The target was an ABM domain-containing protein with the sequence: MLFRFVLWNLADSKTTIEELRRYLRDESVDQFEEVRGVRFKAWISDEVTERWGAVYLWESAEAARQELPSRARELIGKEPDVGEEFDVEATIEAHSRSRSSRAAGLPSSRSV

The starting nanobody, numbered sequentially along its chain, was: EVQLVESGGGLVKPGGSLRLSCAASGFTLSDYLTAWFRQAPGKEREFVSKIKITGDTDYADSVKGRFTISRDNAKNSLYLQMNSLRAEDTAVYYCARYGYSILTNEPIWGQGTLVTVSS

Modelled complex:
């Protein structure tokens, strides 16, 4: 299992955090449901410092290398300023209750 | 050496205006994300406004429509035009420059300039 995270500094981009939030609401979650081999994805930001990114848990390194749909890279107009990968040693999930819902799904897109 | 020096603070009546200046030296101000923050007595430092390398601006909700951030590249200076001032705008105002290092994004701060809004 592979952990990956990516970050953009938007200080030199015309793209805003609000535009990326809109894309996330309208498109990125739906694209996630079409990608296999992702266990977890979180979209992350810091509005004050103009940073946007994502973290991923991939089932395998092979899944992490698949070609993914359009994303923040396309909107921002550059590659992430940071991209790091780590082998995952262990995970836990702290569930106090479980529902059938999966309101957001788990994305595996390079879009963030 | 890298320095930011704020000026233009003072005492002003409610509804008044002030223009704060931040003179930058040791770097080109337009190559960085730069911002104004403020700190009222007994409170945490809070975001006021920022200007991106692109020239795009953003504001805290509490100051939108009243404050305007700008920069003058020829003078290597950042400005904050503050209109319709209120008592709650009383604070020490700081300018800040953010680095391009995404993992250690601590700003460089100026020393601050005091703004007091009082009758």
């Amino acid at each position: 299992m592979l952990f990956r995270f990516v970050l953009w500094n938007l200080a030199d981009s015309k793209t805003t955090i609000e535009e990326l939030r809109r894309y996330l609401r309208d498109e990125s979650v739906d694209q996630f449901e079409e990608v296999r081999g992702v266990r977890f994805k979180a979209w992350i930001s810091d509005e004050v410092t103009e940073r946007w990114g994502a973290v991923y848990l991939w089932e395998s390194a092979e899944a992490a290398r698949q070609e993914l749909p359009s994303r923040a890279r396309e909107l921002i107009g550059k590659e992430p300023d940071v991209g790091e990968e780590f082998d995952v040693e262990a995970t836990i999930e702290a569930h106090s209750r479980s529902r059938s819902s999966r309101a957001a799904g788990l994305p595996s897109s390079r879009s963030v | 050496e890298v320095q930011l020096v704020e000026s233009g603070g003072g005492l002003v009546k409610p509804g008044g205006s002030l223009r704060l200046s931040c003179a930058a030296s040791g770097f080109t101000l337009s190559d960085y994300l730069t911002a104004w923050f403020r700190q009222a007595p007994g409170k945490e430092r809070e975001f006021v406004s920022k200007i991106k390398i692109t020239g795009d601006t953003d504001y805290a909700d509490s100051v939108k429509g009243r404050f305007t951030i700008s920069r003058d590249n020829a003078k290597n200076s950042l400005y904050l035009q503050m209109n319709s001032l209120r008592a709650e705008d009383t604070a020490v105002y700081y300018c800040a420059r953010y680095g391009y290092s995404i993992l250690t994004n601590e700003p460089i701060w100026g020393q601050g300039t005091l703004v007091t809004v009082s009758s």

All structures and binding outcomes described here were predicted in silico, and none was measured.

The first round combined I53M and T54W in CDR2 with Y100L in CDR3, and predicted binding was reduced. In the starting design, binder I53 and T54 lay along target residues A11 to K14, while binder Y100 rested against target N9 and D12 and hydrogen-bonded to D12 and K78. Leucine cannot make those side-chain bonds, and tryptophan may have crowded the target loop, but the variant could not be placed reliably enough to tell. The starting design remained the current lead.

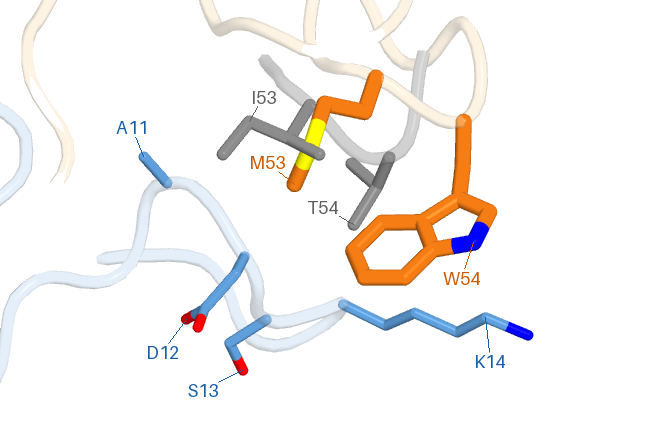
Binder mutations T54W and I53M beside target A11 to K14, with old side chains in gray, new ones in orange and target residues in blue. Only one of the repeated predictions is pictured each time, with dashes for its possible hydrogen bonds; the text goes by what most predictions agree on, which may be fewer bonds.

In round two, K52N in CDR2 and I102L in CDR3 were predicted to destabilize the complex. Binder K52 had formed a salt bridge with target E50 and hydrogen bonds to the target backbone at L10, S13 and T15. Binder I102 had nestled against the target strands at L7, W8, N9, R51 and V82. No dependable structure emerged, although a short, neutral asparagine seemed unlikely to reproduce the lysine's network.

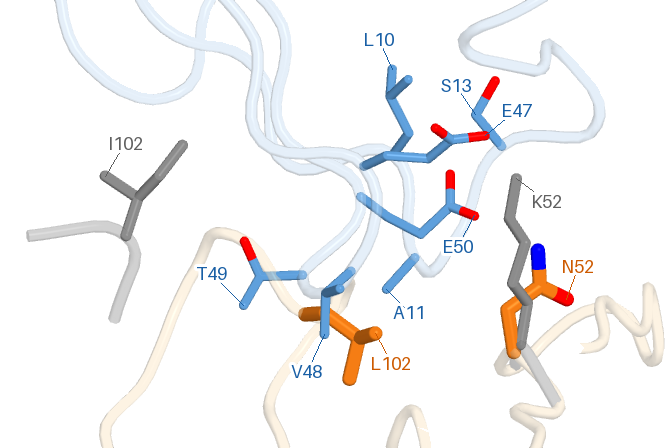
I102L and K52N laid onto the earlier design's pose, near target L10, A11, S13 and E47 to E50.

A variant carrying K50R and D58H in CDR2 and N105Y in CDR3 underperformed in silico. Binder K50 had paired with target E50 and hydrogen-bonded to the backbone of the helical target residues E47 and V48. Binder D58 had sat near the like-charged target E47, and binder N105 had only grazed target T49 and R51. Disturbing the lysine may have outweighed any relief of repulsion, but the new binding mode was uncertain.

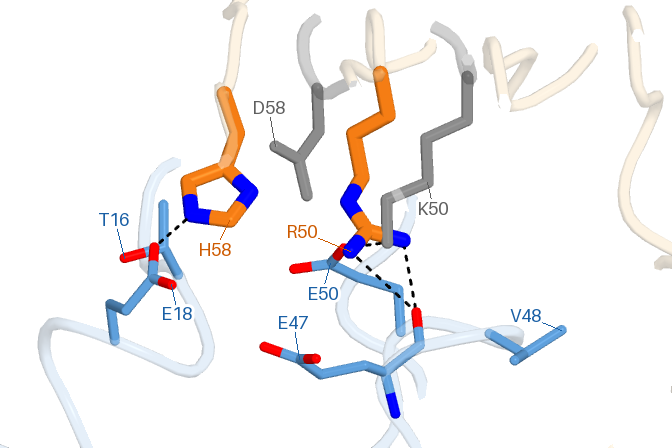
K50R and D58H with target T16, E18, E47, V48 and E50.

Round four joined K50R to D56T in CDR2 and L103Y in CDR3, and predicted affinity decreased. The mutations removed the charge behind binder D56's salt bridge to target K14 and enlarged binder L103, which had touched target F5 and V82. The model again gave no trustworthy arrangement. The recurrence of K50R hinted that positive charge alone was insufficient there, although the mutation was not isolated.

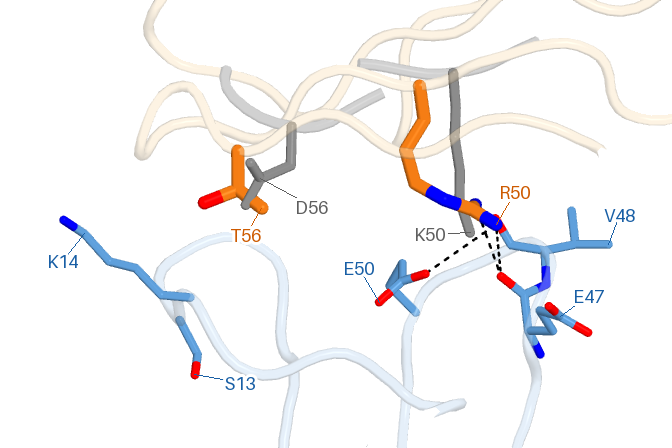
K50R and D56T with target S13, K14, E47, V48 and E50.

Next, K50W, Y100W and I102H together reduced predicted binding. They removed a positive partner of target E50, enlarged the ring beside target N9 and D12, and put a more polar group where isoleucine had met target L7 and V82. Any of these could have been costly, and with the complex poorly defined their effects could not be separated.

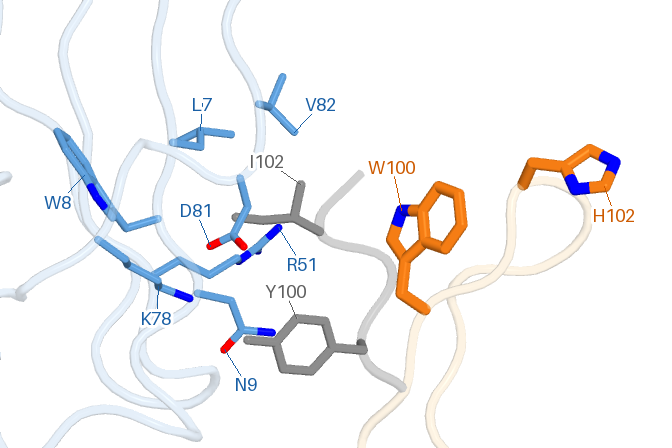
Y100W and I102H laid onto the earlier design's pose, with target L7 to N9, R51, K78, D81 and V82.

The sixth round paired L33Y in CDR1 with Y100F, and the variant underperformed the starting design in silico. Binder L33 had leaned on target T49 and E50, where a tyrosine may have been too large. Phenylalanine preserved the ring of binder Y100 but lacked its hydrogen-bonding hydroxyl. No reliable structure was available to test either explanation.

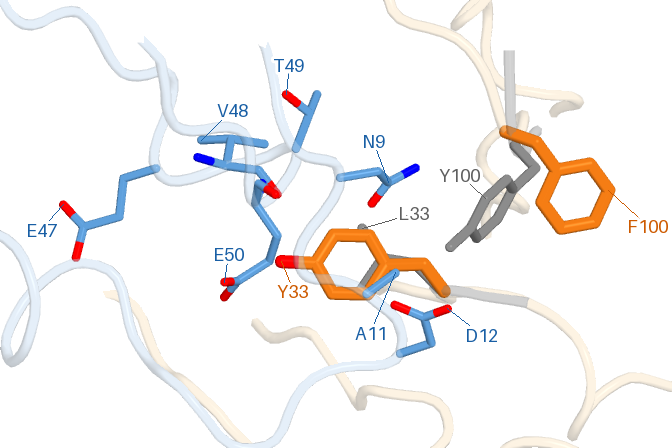
L33Y and Y100F superimposed on the earlier design's pose, with target N9, A11, D12 and E47 to E50.

With Y100N and I102V in round seven, predicted affinity increased. Binder N100 gave up the tyrosine's contacts and instead hydrogen-bonded through its backbone to target N9. Binder V102 kept its backbone bond to target R51 and most of the isoleucine's packing, exchanging target W8 for D81, while binder L103 lost touch with target F5. Smaller side chains may have let CDR3 settle more comfortably against the strands. Both mutations were carried forward in the current lead.

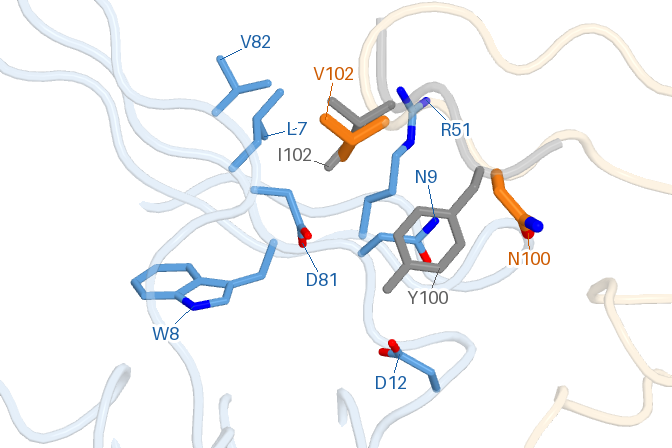
I102V and Y100N with target L7 to N9, D12, R51, D81 and V82.

Adding L33V, K50R and I53K was predicted to destabilize the complex severely. These mutations shortened the side chain against target T49 and E50, again replaced the lysine that engaged the target helix, and introduced a charge beside target A11 and D12. The variant had no credible placement, so the cause stayed open, but any attraction between binder K53 and target D12 evidently did not compensate.

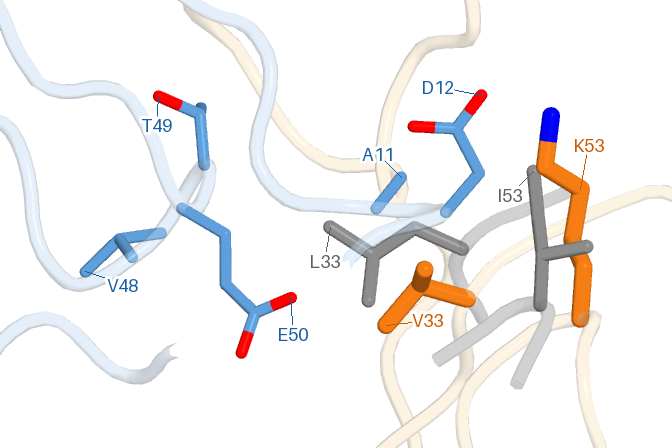
I53K and L33V with target A11, D12 and V48 to E50.

Round nine introduced D56I and N105P, and predicted binding improved. Binder I56 traded the salt bridge with target K14 for packing against K14 and T16. Binder P105 sat against target T49 and R51, which the asparagine had only brushed, and binder T54 gained a hydrogen bond to the backbone of target S13. Lysine and arginine have long aliphatic stems that can suit nonpolar partners, and proline may also have stiffened CDR3. The pair entered the current lead, with their separate contributions unknown.

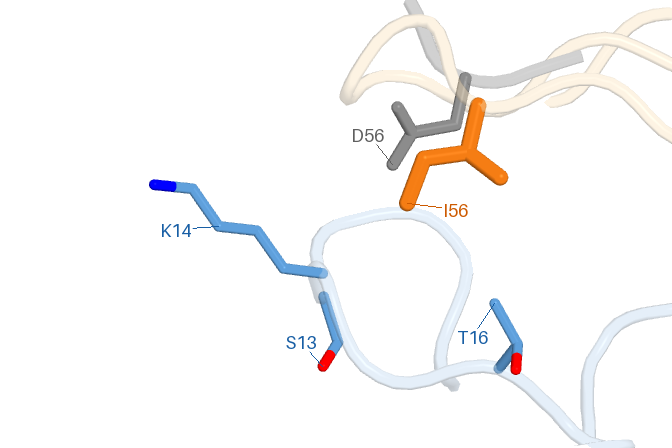
D56I beside target S13, K14 and T16.

The combination of I53L and T54Y lowered predicted affinity. Binder L53 preserved both the main-chain hydrogen bond with target A11 and the packing against A11 and D12. Binder Y54 reached target K14 but lacked the threonine's bond to S13. Elsewhere, binder I56 parted from target T16 and binder Y98 met target V48, suggesting that a bulky residue against the loop may have shifted the fit.

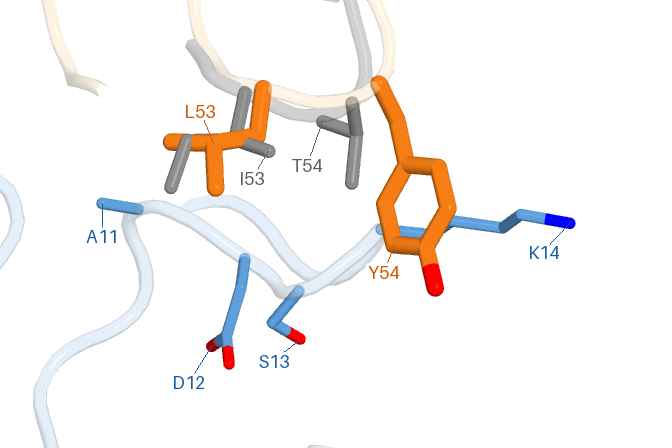
T54Y and I53L alongside target A11 to K14.

In round eleven, K52I with the CDR3 mutations Y98I and V102I greatly reduced predicted binding. Binder I52 still touched target A11 and E50, but the salt bridge and the hydrogen bonds to the target loop were gone. Binder I98 retained contact with target T49, and binder I102 kept most of the valine's partners. The lost lysine network was the likeliest cause, and added packing of binder L33 on target A11 and binder L103 on target F5 did not rescue the variant.

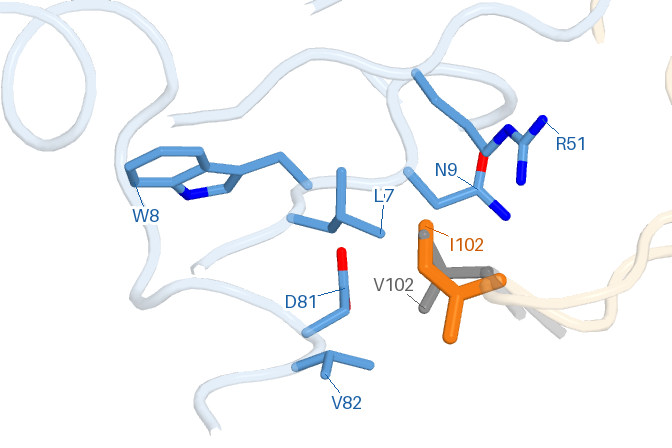
V102I among target L7 to N9, R51, D81 and V82.

T54V and D58G, tested in round twelve, left predicted binding essentially unchanged. Valine, similar in shape to threonine, stayed against target D12 and S13 without the hydrogen bond, while glycine removed the like charge near target E47 and made no lasting contact. Either both features mattered little or their effects cancelled. The current lead was kept as it was.

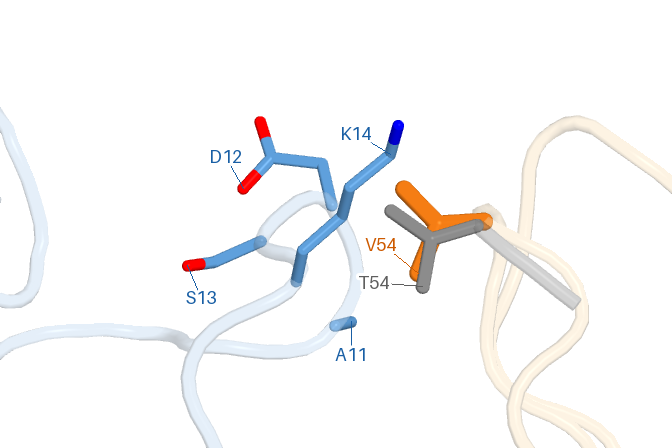
T54V beside target A11 to K14.

Predicted affinity decreased when I53R and L103V were introduced together. Binder R53 made the same contacts as isoleucine and formed no salt bridge with the neighbouring target D12. Binder V103 gained a backbone hydrogen bond to target R51 but no longer reached V82, and binder I56 lost target T16. The reduced nonpolar packing may have cost more than the new bond supplied.

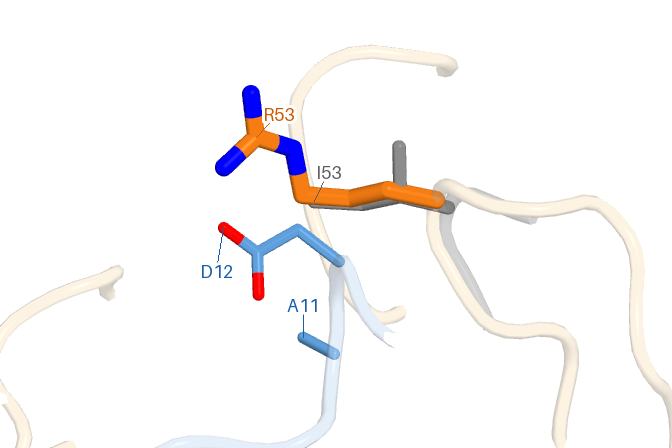
I53R next to target A11 and D12.

Round fourteen tested Y98L and N100G, which underperformed the current lead in silico. Binder L98 contacted target V48 instead of T49, and binder G100 lost the backbone bond to target N9. Contacts also disappeared between binder framework residue F47 and target V48, binder I56 and target T16, and binder V102 and target D81. Such scattered losses suggested a general loosening, perhaps encouraged by glycine's flexibility.

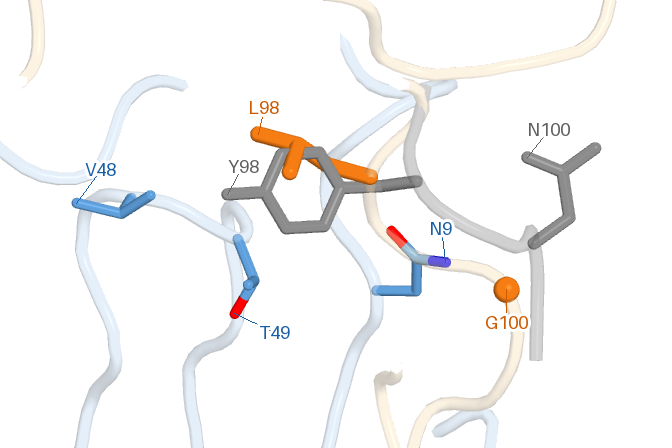
Y98L and N100G with target N9, V48 and T49.

A variant combining T54V with G99S and S101N in CDR3 outperformed the current lead in silico. Binder V54 again lay against target D12 and S13, binder S99 made only glancing contact with target N9, and binder N101, like the serine before it, had no consistent partner. These contacts did not explain the gain. Since T54V had been part of a neutral pair, an effect on CDR3 conformation was plausible but unproven. All three mutations were carried forward.

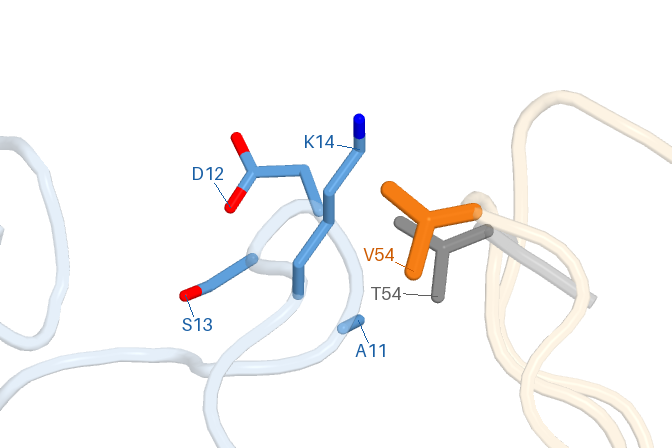
T54V with target A11, D12, S13 and K14.

In round sixteen, I56Y and Y98K sharply decreased predicted affinity. Binder Y56 still lay against target K14, and binder K98 kept target T49 while adding a hydrogen bond to N9. However, binder N100 lost its own bond to target N9, binder K50 lost its bond to the target V48 backbone, and binder L33 moved from target T49 to A11. Binder F37 gained contact with target V48, but binder D58 approached the like-charged target E50. The new bond thus appeared to come at the expense of the surrounding interface.

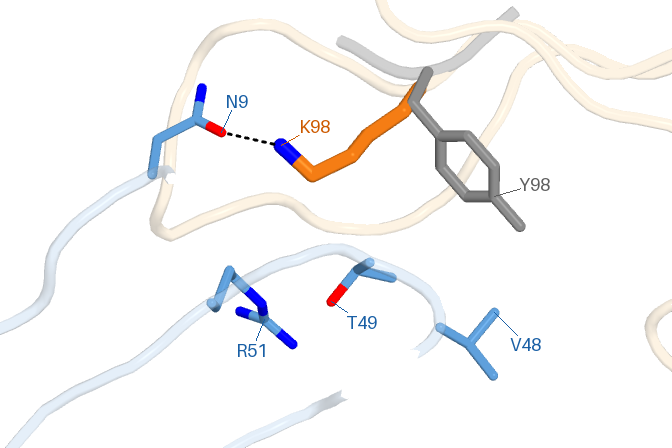
Y98K among target N9, V48, T49 and R51.

K52L and V102Y were then predicted to destabilize the complex strongly. Leucine could supply neither the charge nor the side-chain hydrogen bonds of binder K52, and tyrosine was probably too large for the valine's site among target L7, N9, R51, D81 and V82. Both explanations rested on the current lead's structure, because the variant could not be positioned with confidence.

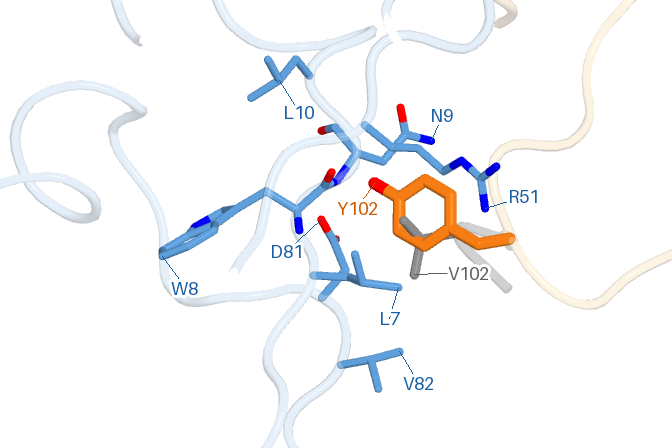
V102Y laid onto the earlier design's pose, with target L7 to L10, R51, D81 and V82.

Round eighteen combined K50E, I56Q and L103Y, and predicted binding was greatly reduced. Reversing the charge at binder position 50 would be expected to turn the salt bridge with target E50 into a repulsion. The other mutations put more polar side chains where aliphatic ones had met target K14 and V82. No convincing complex was obtained from which to apportion the loss.

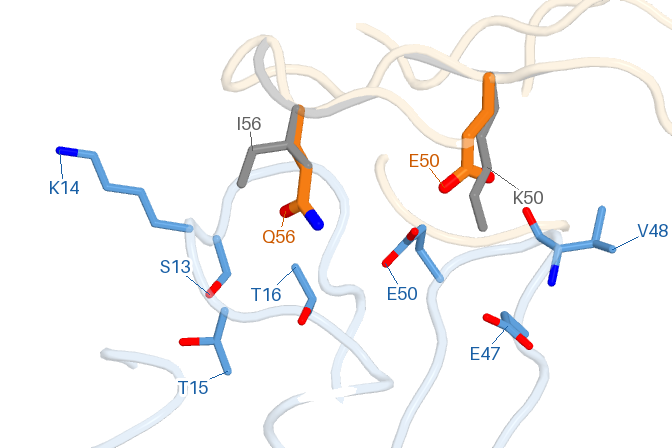
K50E and I56Q superimposed on the earlier design's pose, with target S13 to T16, E47, V48 and E50.

The best design overall came from round fifteen and carried T54V, D56I, G99S, Y100N, S101N, I102V and N105P. It far outperformed the starting nanobody in silico, although its interface was predicted with only moderate confidence. Its sequence was: EVQLVESGGGLVKPGGSLRLSCAASGFTLSDYLTAWFRQAPGKEREFVSKIKIVGITDYADSVKGRFTISRDNAKNSLYLQMNSLRAEDTAVYYCARYSNNVLTPEPIWGQGTLVTVSS

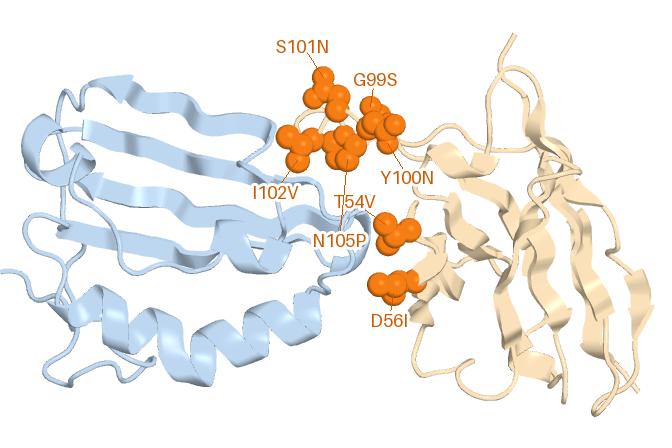
The whole final complex, with the target in pale blue, the binder in pale orange and side chains that differ from the start as orange spheres.

Taken together, the predictions favored a binder with lysines at positions 50 and 52, both pairing with target E50 while bonding to the backbone of the target's helix and loop, respectively. Every variant that replaced either lysine underperformed in silico, although each also carried other mutations. Around this polar centre, the preferred side chains were mostly nonpolar and modest in size. Binder I53, V54 and I56 followed the target loop from A11 to K14, with threonine also acceptable at 54. Binder V102 and L103 covered the target strands, and binder P105 lay against target T49 and R51. Binder L33, F47 and Y98 supplied packing around target V48 and T49, and binder N100 held target N9 through its backbone.

The predictions disfavored combinations that removed or reversed either lysine's charge, substituted arginine at binder position 50, replaced Y98, shortened L103 or put glycine at 100. They also disfavored every variant with a new aromatic residue at binder position 33, 54, 56, 102, 103 or 105. Because mutations were always tested in groups, these were trends and not isolated effects, but they pointed to a target best matched by two well-placed lysines surrounded by compact packing.